# Substitutions in a minibinder against Flavobacteriales dihydrofolate reductase

The target was dihydrofolate reductase from Flavobacteriales.

Target sequence: MSLVSIIVAAGKNLEIGKDNDLMWSLPRDMRFFKETTSGHPVIMGRKNWDSIPDRWRPLPNRRNIILSRSPSTLEDGVYVTNDLNVALELAWEEEDEEIFVIGGGQVYNLALETKVVNRMYITHIEAEFPGAHAFFPKWNEAEWKKTLLFSNDIDEKHKFSFDVYQYDRIT

Starting minibinder: SEEEPEQPRLINVIAIVVKEFKEQSKKYKKHKKLAKKYVKKAEKILKKAKNGNFTAKELRKLFKELIKIVRKFYKKARQ

Every structure and binding outcome described here was predicted by computation, and none was measured.

## Q24V

The first candidate replaced Gln24, which lay in the binder's first helix against target Pro71, with valine. The substitution was predicted to boost binding and entered the parent sequence, the best design so far and the basis for each new candidate. Val24 kept the contact, and its compact hydrocarbon side chain probably suited the proline ring better than a polar amide.

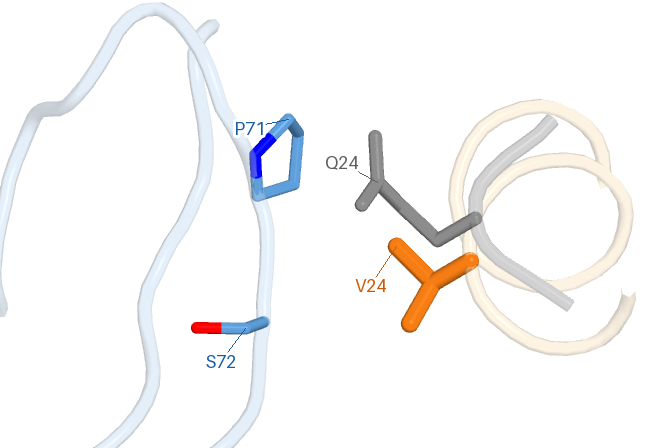
Q24V beside target Pro71 and Ser72, with the old side chain in gray, the new one in orange and target residues in blue. Throughout, dashed lines are the polar contacts of just the one model drawn; some don't hold up in repeat predictions, and the text doesn't count them.

## Y74H

Tyr74, in the binder's third helix, rested against target Thr73 and was changed to histidine. This candidate was predicted to bind better and became the parent sequence. His74 touched both Thr73 and Leu74 of the target, suggesting that the smaller ring fitted this loop more closely.

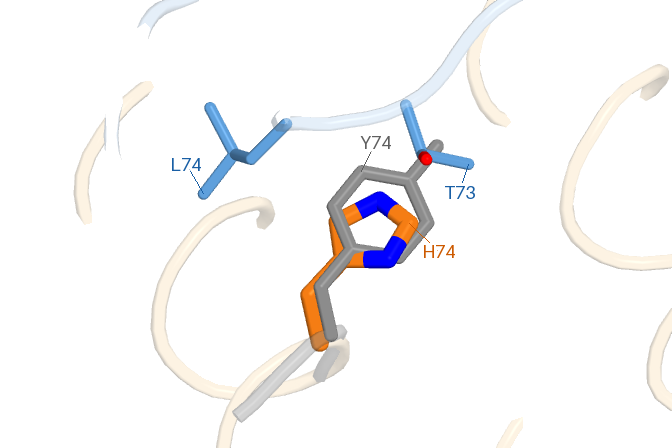
Y74H with target Thr73 and Leu74.

## E20Q and K27Q

Two first-helix residues became glutamine: Glu20, which lay against target Thr81 and hydrogen-bonded to it and to the Asn82 backbone, and Lys27, which grazed target Pro71. Together the substitutions were predicted to diminish binding, and they were discarded. Gln27 settled against Pro71, while Gln20 turned to target Thr73 and bonded to the backbone of Ser72 and Val80. These bonds may have been poor replacements for those of the carboxylate, although the two substitutions were not separated.

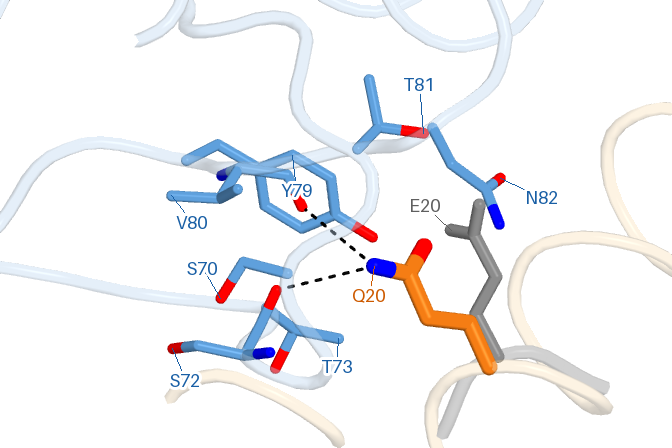
E20Q with target Ser70, Ser72, Thr73 and Tyr79 through Asn82.

## E65K

Glu65, a third-helix residue with no lasting hold on the target, was replaced by lysine. Predicted binding was essentially unchanged, so the parent sequence stood. Lys65 also stayed clear of the target, which probably explained why reversing the charge mattered so little.

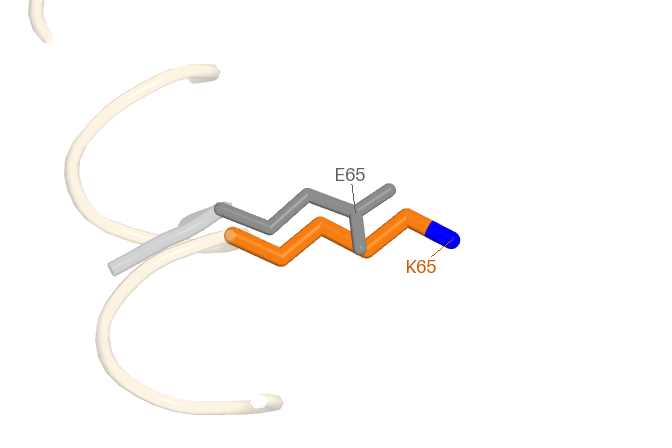
E65K, with no target residue near enough to draw.

## R60M and F63Y

In the binder's third helix, methionine replaced Arg60, which formed a salt bridge with target Glu89, and tyrosine replaced Phe63, which lay against Glu89 and Leu90. The candidate was predicted to bind far worse and was dropped. It could not be placed reliably on the target, so its contacts were unknown. Losing the charge pair or bringing a hydroxyl into a snug contact could each have been responsible.

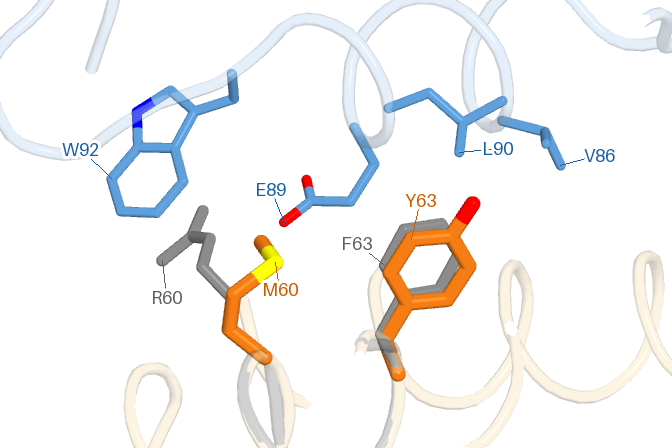
R60M and F63Y laid onto the earlier design's pose, with target Val86, Glu89, Leu90 and Trp92.

## E6K and F63Y

Here first-helix Glu6, which only brushed target Met1, became lysine, while binder Phe63, against target Glu89 and Leu90, again became tyrosine. A large loss of binding was predicted, and neither substitution was kept. No dependable binding arrangement emerged, even with binder Arg60 intact. Suspicion therefore fell on the tyrosine, whose hydroxyl may have lacked room or a partner, but F63Y was never tested alone.

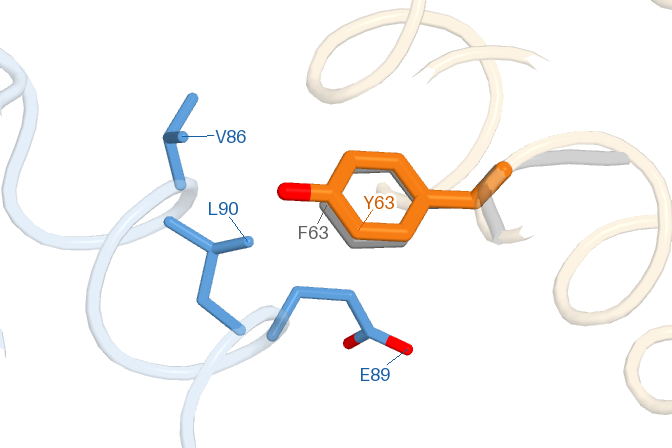
F63Y laid onto the earlier design's pose, with target Val86, Glu89 and Leu90.

## K57N

Asparagine took the place of Lys57, which sat in the binder's third helix without consistently reaching the target. The candidate was predicted to bind about as well as the parent sequence and was not adopted. Asn57 found no partner either, so neither length nor charge seemed important here.

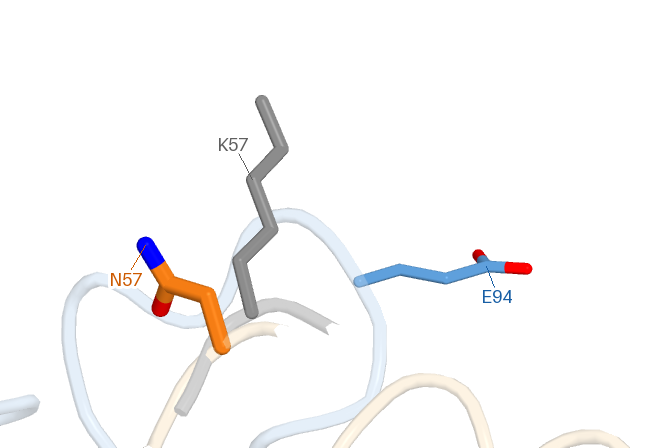
K57N near target Glu94.

## V17L

Val17 of the binder's first helix, which met target Val86, was lengthened to leucine. This was predicted to diminish binding, and valine was retained. Despite its extra carbon, Leu17 made no stable contact with the target. The site apparently depended on the short, branched shape of valine as well as its hydrophobicity.

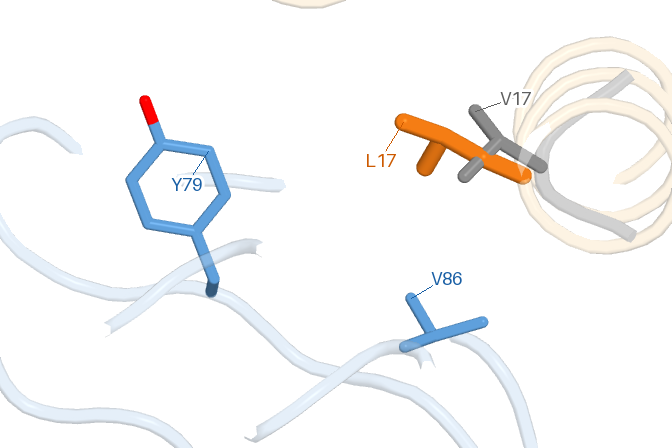
V17L with target Tyr79 and Val86.

## R60W

Binder Arg60, the salt-bridge partner of target Glu89, was next changed on its own to tryptophan. The substitution was predicted to diminish binding sharply and was rejected. The complex could no longer be modelled with confidence. A rigid, neutral indole cannot pair with a carboxylate as arginine does, and its bulk may have added to the cost.

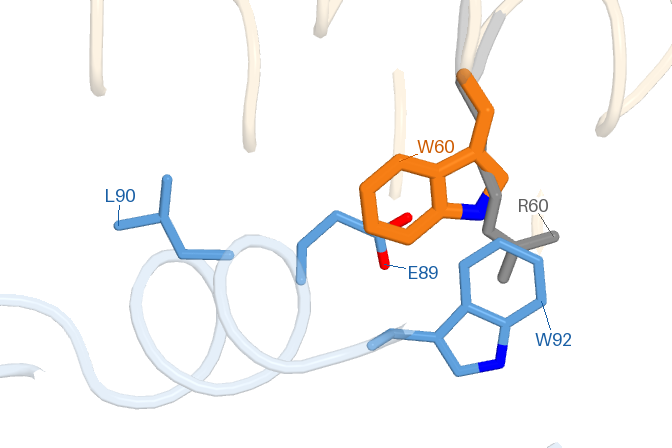
R60W laid onto the earlier design's pose, with target Glu89, Leu90 and Trp92.

## R60Q and I67F

This candidate put glutamine in place of binder Arg60, paired with target Glu89, and phenylalanine in place of third-helix Ile67, which lay against target Tyr79 and Leu90. It was predicted to bind much worse, leaving the parent sequence as it was. Gln60 scarcely reached Glu89. Phe67 kept the isoleucine's partners and added target Arg63, and binder Lys64 gained a salt bridge to target Glu95. These gains evidently did not offset the lost Glu89 bridge, possible crowding by the ring, or both.

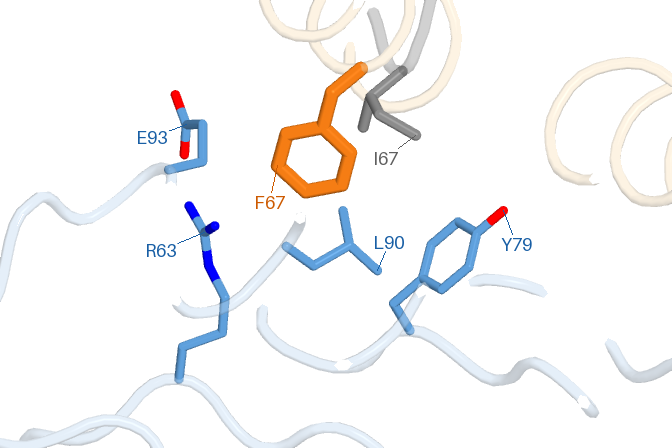
I67F with target Arg63, Tyr79, Leu90 and Glu93.

## I67W

Binder Ile67, in contact with target Tyr79 and Leu90, was then replaced by tryptophan alone. Much weaker binding was predicted, and isoleucine stayed. Trp67 touched the same two residues, but binder Val24 lost its contact with target Ser72, and binder His74 lost target Leu74. The large ring may have pushed the binder away from that loop.

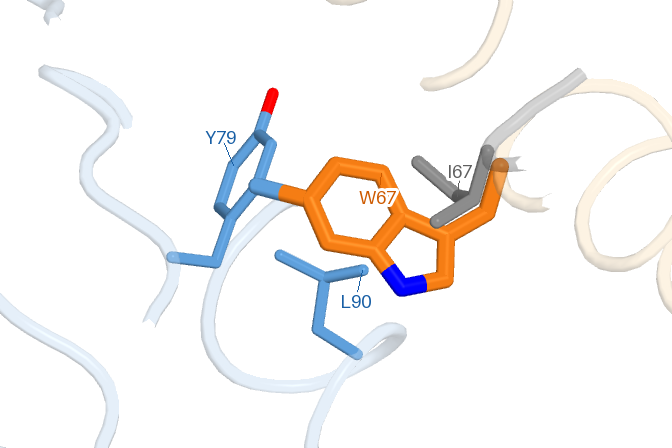
I67W with target Tyr79 and Leu90.

## E6L and R78K

Binder Glu6, at the fringe of target Met1, became leucine, and third-helix Arg78 became lysine. Arg78 had touched target Thr73 and Leu74 in the starting design but no longer did so consistently. The pair was predicted to boost binding, and both substitutions joined the parent sequence. Neither new residue made a persistent contact, so the contacts did not explain the gain, and it could not be assigned to either one.

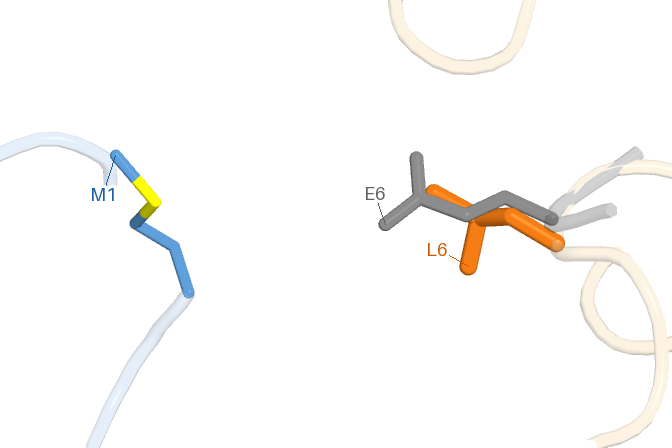
E6L near target Met1.

## K27S and R60V

Serine replaced binder Lys27, by now resting against target Pro71, and valine replaced binder Arg60, which paired with target Glu89 and leaned on Trp92. Predicted binding fell steeply, and the candidate was set aside. Its position on the target was too uncertain to assign contacts. The result matched every other candidate lacking Arg60, pointing to the lost salt bridge, though shortening Lys27 may have contributed.

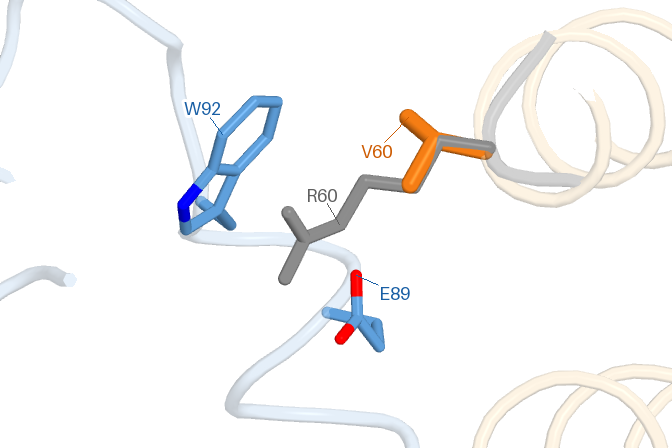
R60V laid onto the earlier design's pose, with target Glu89 and Trp92.

## K64R

Lys64, in the binder's third helix, had no regular target partner and was exchanged for arginine. The substitution was predicted to leave binding much the same and was not carried forward. Arg64 preserved the charge and just skimmed target Trp92, presumably too lightly to matter.

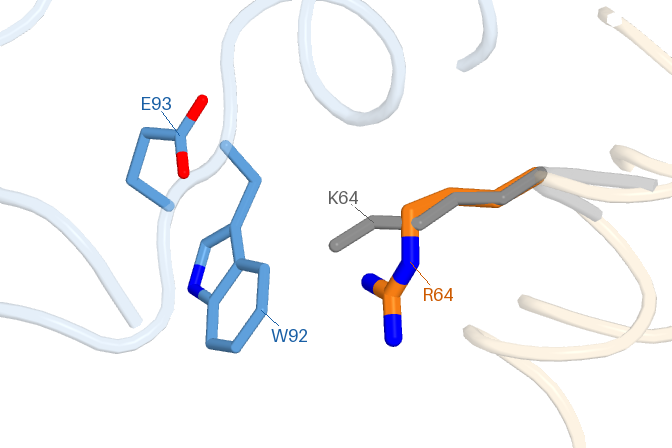
K64R with target Trp92 and Glu93.

## A56V

Valine was substituted for Ala56, another third-helix residue that did not engage the target. No appreciable change in binding was predicted, and the parent sequence kept alanine. Val56 likewise remained out of reach, apparently leaving its added hydrophobic surface unused.

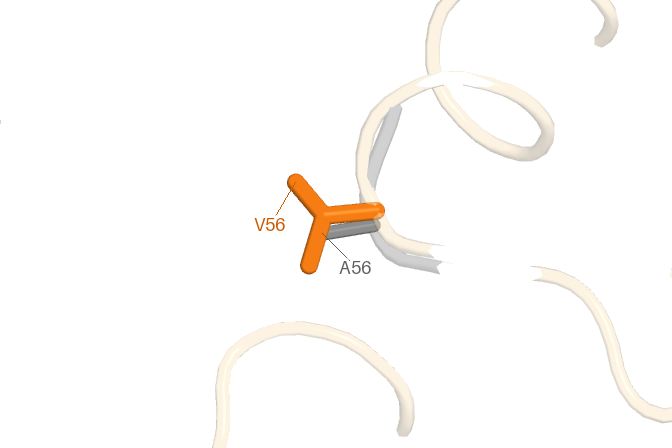
A56V, with no target residue close enough to be shown.

## E20S

Binder Glu20, hydrogen-bonded to target Thr81 and the Asn82 backbone, was shortened to serine. This candidate was predicted to bind far worse and was not retained. Ser20 made only a glancing contact with Asn82, while binder Arg71 traded its hydrogen bond to the target Gly77 backbone for one to Tyr79. Serine was probably too short to span the gap, and since glutamine had also missed the original bonds, the carboxylate seemed to matter as well as length.

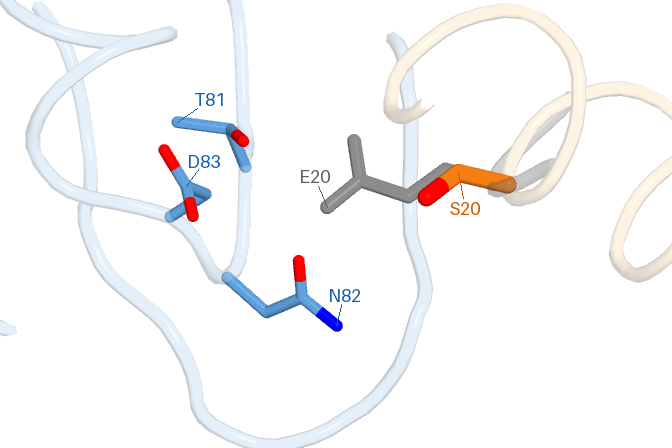
E20S with target Thr81, Asn82 and Asp83.

## The final design and what the target favored

The best design carried E6L, Q24V, Y74H and R78K. It was predicted to bind far better than the starting minibinder, through a confidently modelled interface.

Final sequence: SEEEPLQPRLINVIAIVVKEFKEVSKKYKKHKKLAKKYVKKAEKILKKAKNGNFTAKELRKLFKELIKIVRKFHKKAKQ

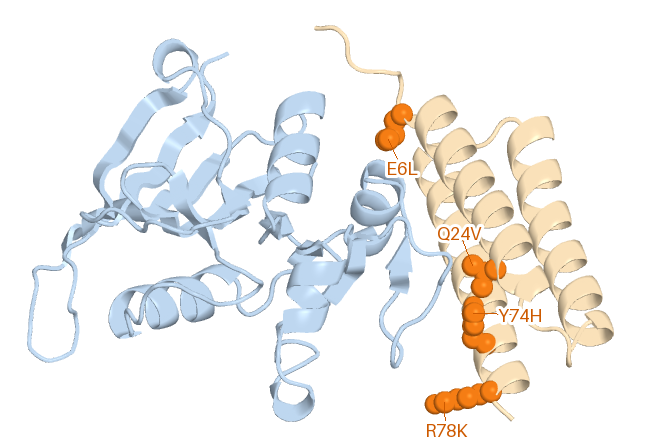
The final complex, with the target in pale blue, the binder in pale orange and the side chains that differ from the start as orange spheres.

The predictions favored two charged anchors on the binder. Arg60 paired with target Glu89 and rested on Trp92, and every candidate without it was predicted to bind far worse. Glu20 supplied the reach and hydrogen-bond acceptors for target Thr81 and the Asn82 backbone.

Between these anchors, the predictions favored closely fitted nonpolar side chains. Binder Leu10, Val13 and Ile16, none of which was varied, joined Val17 in covering target Asp83, Asn85, Val86 and Glu89. Binder Phe63 and Ile67 shared target Leu90, with Ile67 also meeting Tyr79. The results argued against leucine at 17 and tryptophan at 67 and, less directly, against tyrosine at 63 and phenylalanine at 67.

Along the target loop from Pro71 to Gly77, smaller side chains were preferred at the two binder positions changed singly. Val24 lay against target Pro71, Ser72 and Thr73, and His74 touched target Thr73 and Leu74, hydrogen-bonding to Thr73 in the final model. Binder Lys27, Val70 and Arg71 completed this edge, while the substitutions tried at the peripheral positions 56, 57, 64 and 65 made little difference. Overall, the predictions favored keeping both anchors, avoiding added bulk in the nonpolar center and refining the fit along the loop.